# Reshaping a nanobody against a DUF2577 protein

The target is a DUF2577 domain-containing protein from an unclassified Sporosarcina, and the binder is a 116-residue nanobody.

Target sequence: MQLGKEVQNEGDAYSKMAKFIRKQGRNETSTMTFGRIVSAPPEIEMKVDHDDEVYDKGDIYIAERLTAHKRRADITGLVIASPMTANGLGPHTHKLESISLKEAEIFYLDELKEGDRVLVEWDEDNMKFIIIDRVVSYK

Starting design: EVQLQASGGGLVQAGGSLRLSCAASRSLLRFRNTGWYRQAPGKQRELVASIRFSGKPRYPDSVKGRFAISRDNAENTVYLQMNSLKPEDTAVYYCNTKFGLGEEFWGQGTQVTVSS

The two are predicted to dock like this:
Amino acid sequence: MQLGKEVQNEGDAYSKMAKFIRKQGRNETSTMTFGRIVSAPPEIEMKVDHDDEVYDKGDIYIAERLTAHKRRADITGLVIASPMTANGLGPHTHKLESISLKEAEIFYLDELKEGDRVLVEWDEDNMKFIIIDRVVSYK
Amino acid sequence: EVQLQASGGGLVQAGGSLRLSCAASRSLLRFRNTGWYRQAPGKQRELVASIRFSGKPRYPDSVKGRFAISRDNAENTVYLQMNSLKPEDTAVYYCNTKFGLGEEFWGQGTQVTVSS
Repeated sequence: MQLGKEVQNEGDAYSKMAKFIRKQGRNETSTMTFGRIVSAPPEIEMKVDHDDEVYDKGDIYIAERLTAHKRRADITGLVIASPMTANGLGPHTHKLESISLKEAEIFYLDELKEGDRVLVEWDEDNMKFIIIDRVVSYK
Repeated sequence: EVQLQASGGGLVQAGGSLRLSCAASRSLLRFRNTGWYRQAPGKQRELVASIRFSGKPRYPDSVKGRFAISRDNAENTVYLQMNSLKPEDTAVYYCNTKFGLGEEFWGQGTQVTVSS
């Protein structure tokens, strides 16, 4: 979940990060830049900084974690405690118990949305942009 | 370095057509995108057509349906077909290509003048 408000001067913050990466990376042919999602998946559209073109799903790979997806997991160590003390049922002790969920399905629903700021790699060999992650800036 | 040669401008009556050419000094197969821009006196330069590496074109609403961009990879040339020209299309037209993330190349302008 994103914390705080959307950054109003996001262009400035991302520009400073790009300068920092160039200074630290020492690679004069950088393969990374920033972009902004202008239409959400599946008909994804993205603008890349300093480029007037709008790229679409045929030009873009997206890291799966940034899509709606699911995973299977075993969940252990859950603790169940009784909520009865709030209602004044008297002085009772409640046993804390641990449970396990086997083969639970976890649905990740925080996919890319319009307006999201992203870190993007240009893969020249395949002529594709790869959206690596969502980025935020806190004030 | 990439050299871009824009040509095909001229004077044409409203309703007429022109075809602009942008010849590149090296292969267009590795260009990320190529675009045509125009600038009228006192106005900012604006994009009027682009073609991405994949060959897919894009147009702003002001020219959609009237302009068509295409690419000839064998001749290393990008074309802009301009139909149903209006006096408002009068401008200097420039082609531009982007290569990788940091390289951008501009052609010299070609004047298009549309008389009423």

Residues are numbered sequentially along each chain, not by an antibody scheme. Every structure and binding outcome here is computed rather than measured.

The starting nanobody sits against an acidic stretch of the target, from Asp51 to Asp59. Its CDR1 and CDR2 loops supply arginines and a lysine for salt bridges, while framework Tyr37 hydrogen-bonds to target Asp52. Nearby, CDR3 rests on the target's strands around Met32 and Trp122.

## Trial 1: S50N

True or false: is S50N, in CDR2, predicted to favor binding relative to the starting design?

Result: False; predicted binding is about the same. Asparagine, like serine, hydrogen-bonds to target Glu53, so either small polar group seems to serve. Ser50 stays.

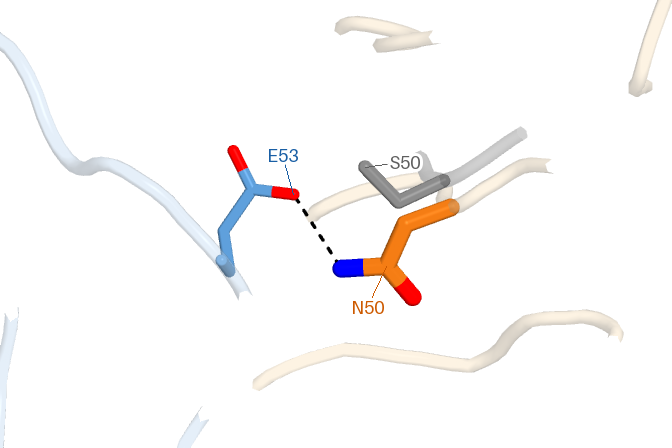
S50N beside target Glu53, with the old side chain gray, the new one orange and target residues blue. Throughout, dashed lines are the polar contacts of just the one model drawn; the text counts only contacts that most of the models share.

## Trial 2: R52N

Where does the R52N variant land relative to the running best?

Result: Below it, in the prediction. CDR2's Arg52 forms salt bridges with target Glu53, Asp56 and Asp59 and lies against Tyr55. Asparagine lacks that charge and reach, a likely cause, though the variant has no reliable pose to inspect.

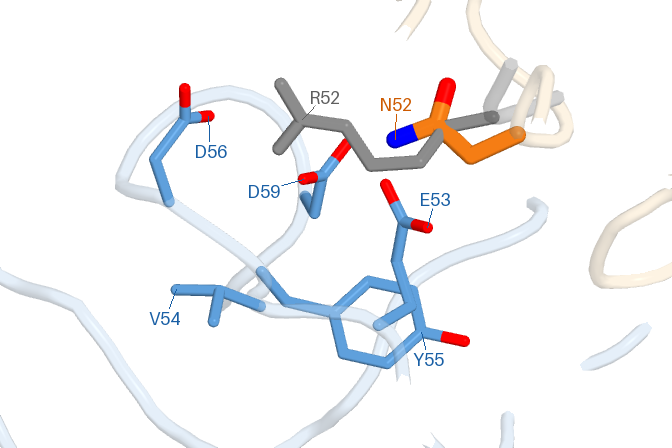
R52N with target Glu53, Val54, Tyr55, Asp56 and Asp59.

## Trial 3: K56R

How is the K56R variant expected to bind compared with the running best?

Result: More tightly. In CDR2, Lys56 pairs with target Asp56. As the pose shifts, arginine keeps that bridge, adds one to Asp59 and rests on Gly58. Its broad charged tip may suit these neighboring acids better. K56R is carried forward.

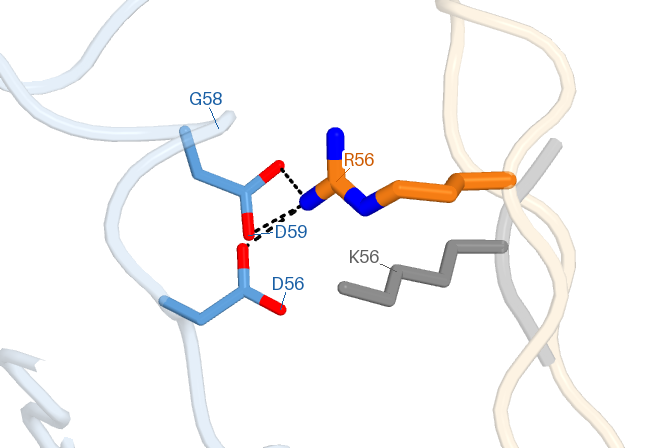
K56R with target Asp56, Gly58 and Asp59.

## Trial 4: R52T

True or false: would R52T favor binding over the running best?

Result: False; it is predicted to weaken binding. Threonine touches target Glu53 and Tyr55 and hydrogen-bonds to Asp59, but arginine's salt bridges are gone. Together with R52N, this suggests that a short neutral group cannot replace the charge.

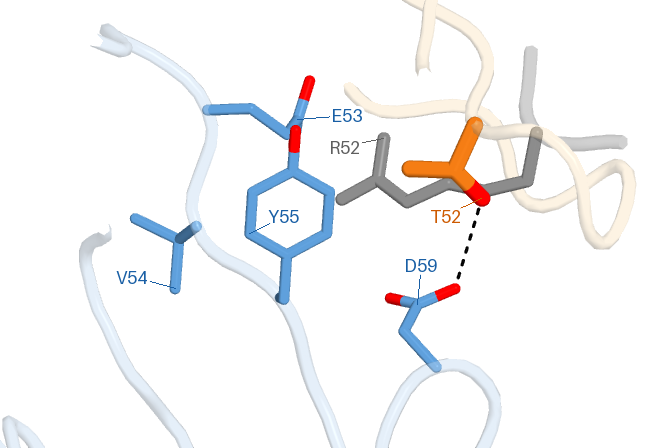
R52T with target Glu53, Val54, Tyr55 and Asp59.

## Trial 5: L101S

Where does the prediction place L101S against the running best?

Result: Below it. CDR3's Leu101 nestles against target Thr31, Met32, Thr33 and Trp122. In a shifted pose, serine only grazes Thr29, Ser30 and Thr31. Lost hydrophobic packing is the likely cost.

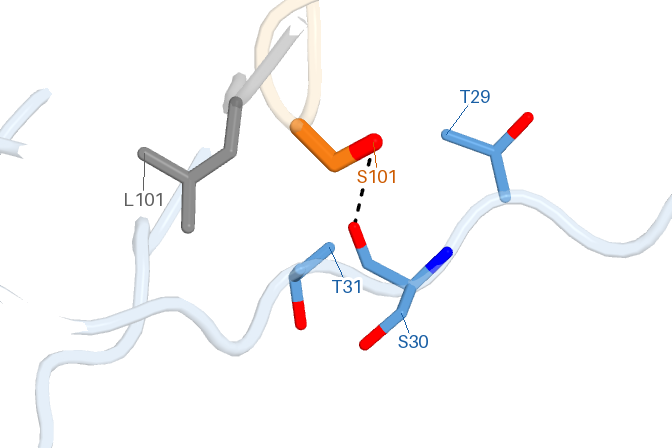
L101S near target Thr29, Ser30 and Thr31, with the old binder laid onto the new pose.

## Trial 6: R32F

How does R32F compare with the running best in predicted binding?

Result: It binds far more weakly. CDR1's Arg32 pairs with target Asp51 while lying against Trp122 and Phe129. Phenylalanine could offer packing but no salt bridge, and no dependable pose emerges.

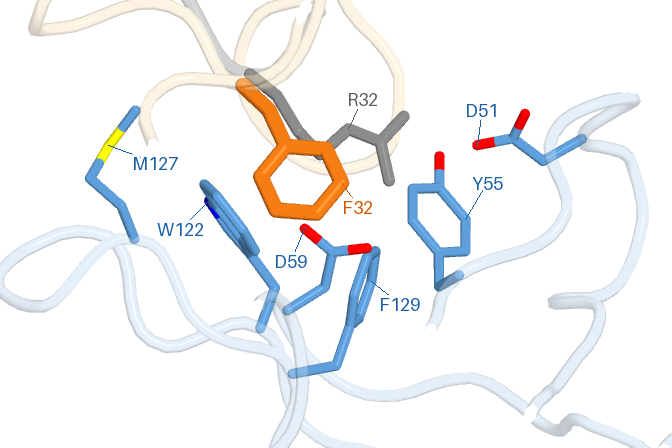
R32F with target Asp51, Tyr55, Asp59, Trp122, Met127 and Phe129.

## Trial 7: R32L

True or false: would R32L improve on the running best?

Result: False; predicted binding is far weaker, again without a trustworthy pose. Neither leucine nor phenylalanine can pair with target Asp51, which suggests that hydrophobic bulk alone is insufficient here.

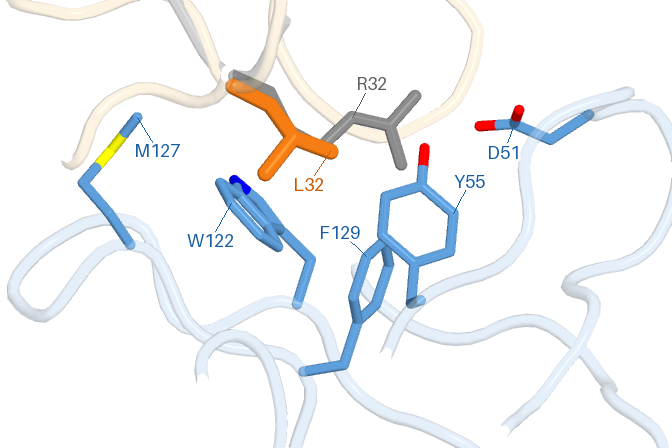
R32L laid onto the earlier design's pose, with target Asp51, Tyr55, Trp122, Met127 and Phe129.

## Trial 8: N33V

Where does N33V fall relative to the running best?

Result: Above it, by the prediction. CDR1's Asn33 hydrogen-bonds to target Glu53 and Tyr55, whereas valine simply packs against both. The pose shifts, bringing binder Arg32 against Tyr55 and letting Arg52 bridge to Asp56. The improved fit may outweigh the lost hydrogen bonds. N33V is kept.

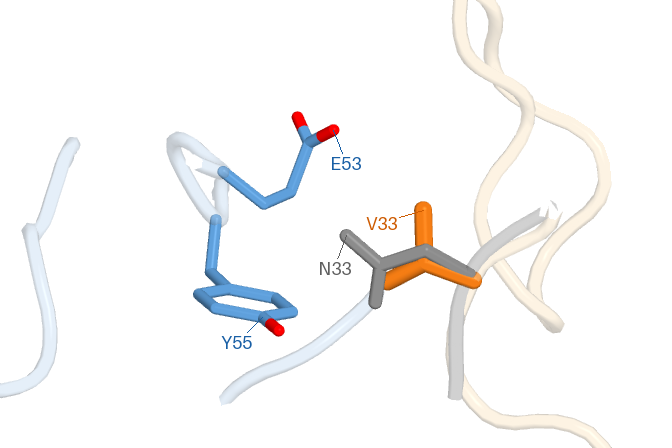
N33V with target Glu53 and Tyr55, the old binder laid onto the new pose.

## Trial 9: F31Y

How is F31Y modelled to bind next to the running best?

Result: About equally well. The pose shifts, but either ring at this CDR1 position merely brushes target Met127, apparently leaving the added hydroxyl little to do. Phe31 stays.

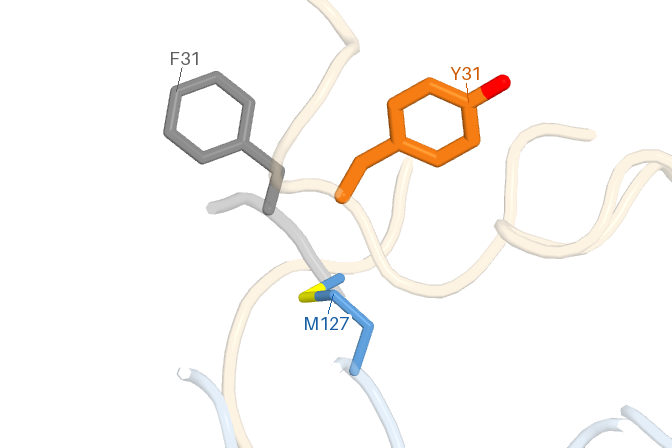
F31Y beside target Met127.

## Trial 10: F53Y

True or false: is F53Y predicted to favor binding over the running best?

Result: True. Both rings at this CDR2 position rest on target Met127, and binder Glu104 now sits near the like-charged target Asp52. These contacts do not explain the gain. F53Y is carried forward.

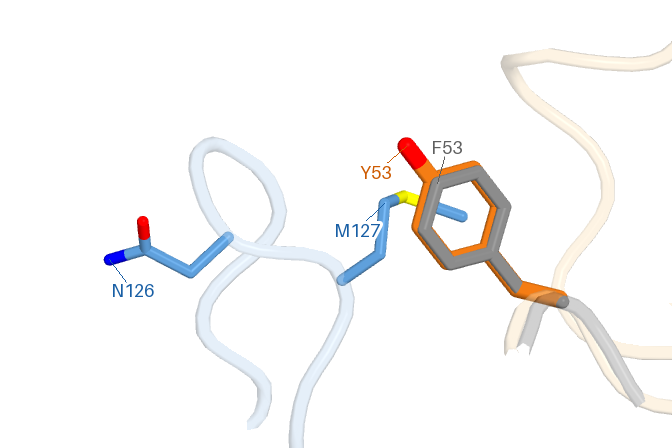
F53Y with target Asn126 and Met127.

## Trial 11: S50R

Where is S50R predicted to land against the running best?

Result: Far below it, with no reliable pose. Arginine might seem a natural partner for target Glu53, which Ser50 hydrogen-bonds to. Since asparagine is tolerated, though, the position may lack room for a long side chain, or for more positive charge beside binder Arg52 and Arg58.

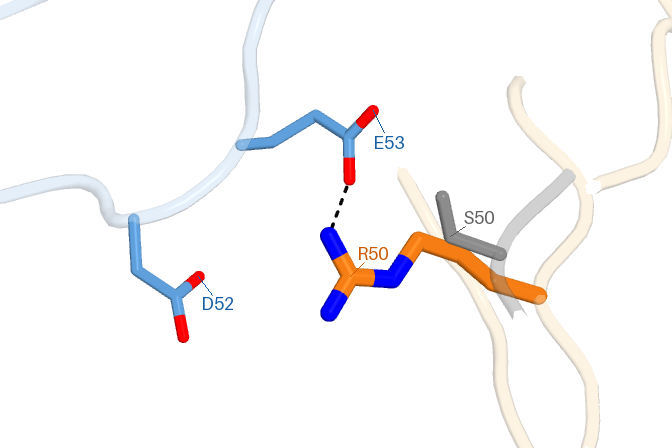
S50R with target Asp52 and Glu53.

## Trial 12: L28N/L29E/T34M

How is L28N/L29E/T34M expected to bind compared with the running best?

Result: More tightly. Of the old CDR1 residues, only Leu29 grazes the target, at Met127, and none of the replacements makes steady contact. Neighboring Arg30 gains a hydrogen bond to target Asp125's backbone and packs against Met127. The effect may be indirect, and no single substitution can take credit. All three are kept.

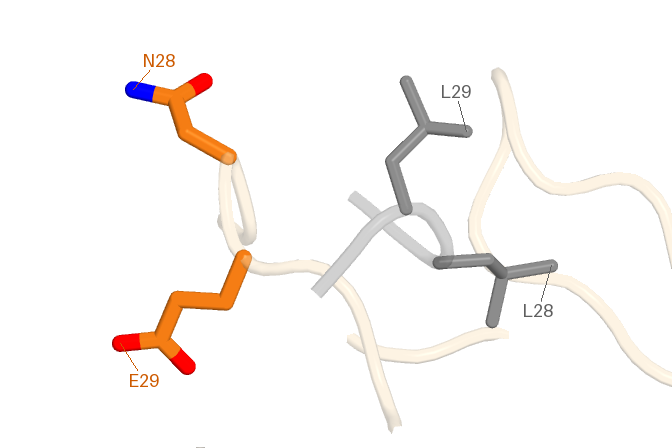
L29E and L28N, with the old binder laid onto the new pose and no target residue close enough to draw.

## Trial 13: R30K/R32K/S50A

True or false: would R30K/R32K/S50A favor binding relative to the running best?

Result: False; predicted binding weakens. In a shifted pose, Lys30 loses the hydrogen bond to target Glu124's backbone. Lys32 keeps the Asp51 bridge and aromatic packing but drops the hydrogen bond to Tyr55, and Ala50 cannot hydrogen-bond to Glu53. Preserving charge seems insufficient, though the individual effects cannot be separated.

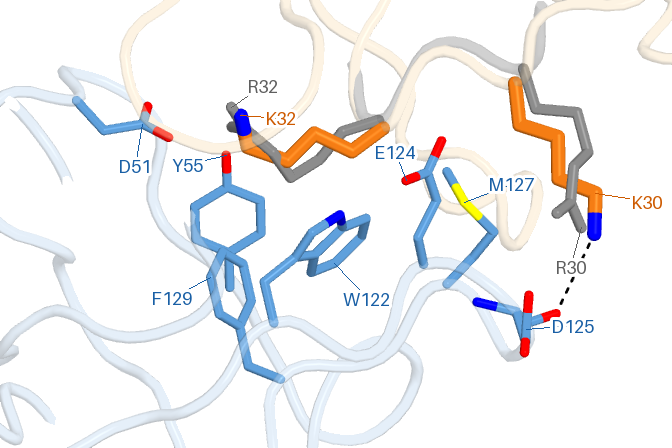
R32K and R30K with target Asp51, Tyr55, Trp122, Glu124, Asp125, Met127 and Phe129.

## Trial 14: L101A

Where does L101A stand relative to the running best?

Result: Below it, as computed. Alanine retains contact with target Thr31 but gives up leucine's packing against Met32, Thr33, Trp122 and Phe129. With serine also faring worse, this patch appears to need bulk as well as nonpolar character.

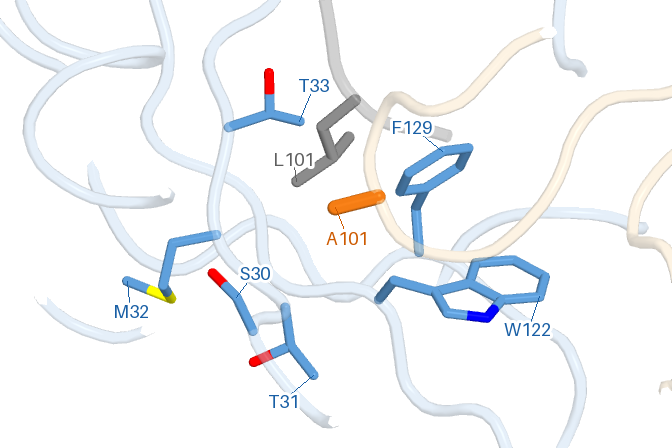
L101A with target Ser30, Thr31, Met32, Thr33, Trp122 and Phe129.

## Trial 15: R30K/R58M/G100M

How is R30K/R58M/G100M predicted to bind compared with the running best?

Result: More weakly. Lys30 still touches target Met127 but loses the backbone hydrogen bonds to Glu124 and Asp125. In CDR2, Met58 keeps arginine's packing, without its salt bridge to Glu53 or hydrogen bond to Asp52's backbone. CDR3's Met100 just skims Glu124, where glycine skimmed Trp122. The polar losses are plausible causes, but none is isolated.

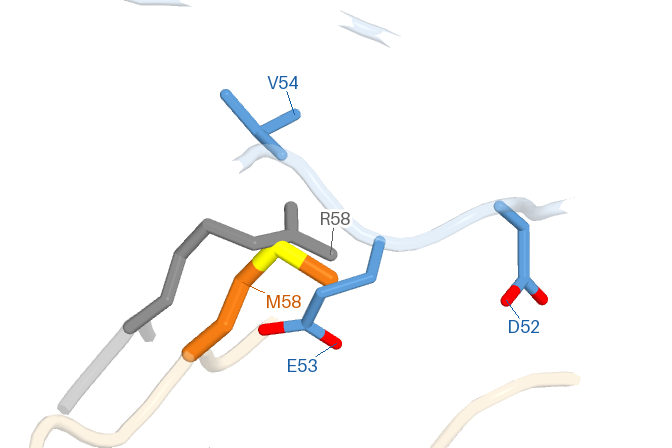
R58M with target Asp52, Glu53 and Val54.

## What this target wants

The best design overall comes from trial 12 and carries L28N/L29E/N33V/T34M/F53Y/K56R. It is predicted to bind far better than the start, with a confidently modelled interface.

Final design: EVQLQASGGGLVQAGGSLRLSCAASRSNERFRVMGWYRQAPGKQRELVASIRYSGRPRYPDSVKGRFAISRDNAENTVYLQMNSLKPEDTAVYYCNTKFGLGEEFWGQGTQVTVSS

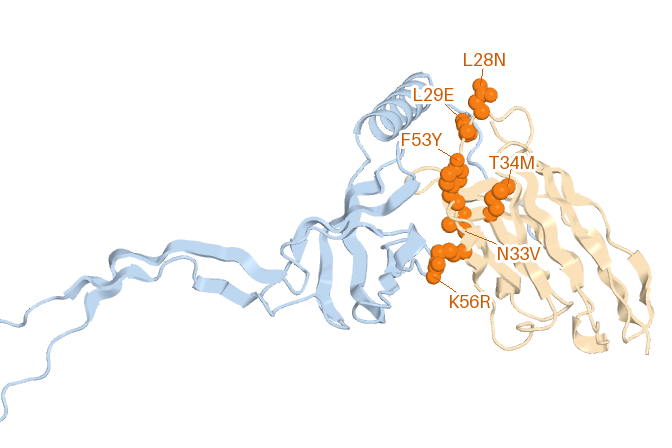
The final complex, with the target pale blue, the binder pale orange and side chains that differ from the start as orange spheres.

The predictions favor long, positive side chains facing the target's acidic stretch: binder Arg32 at Asp51, Arg52 among Glu53, Asp56 and Asp59, and Arg56 beside Asp56. Binder Arg30 and Arg58 also look worth keeping, though they are changed only in combinations.

For packing, the predictions favor a bulky hydrophobic residue such as Leu101 against the target's Met32 and Trp122, Val33 against its Glu53 and Tyr55, and Tyr53 on its Met127. Binder position 50 suits a small polar residue.

The changes to avoid, by these predictions, are hydrophobic replacements for Arg32, short neutral ones for Arg52, shrinking Leu101 and placing arginine at position 50. Even on this acidic surface, positive charge seems to help only where it fits.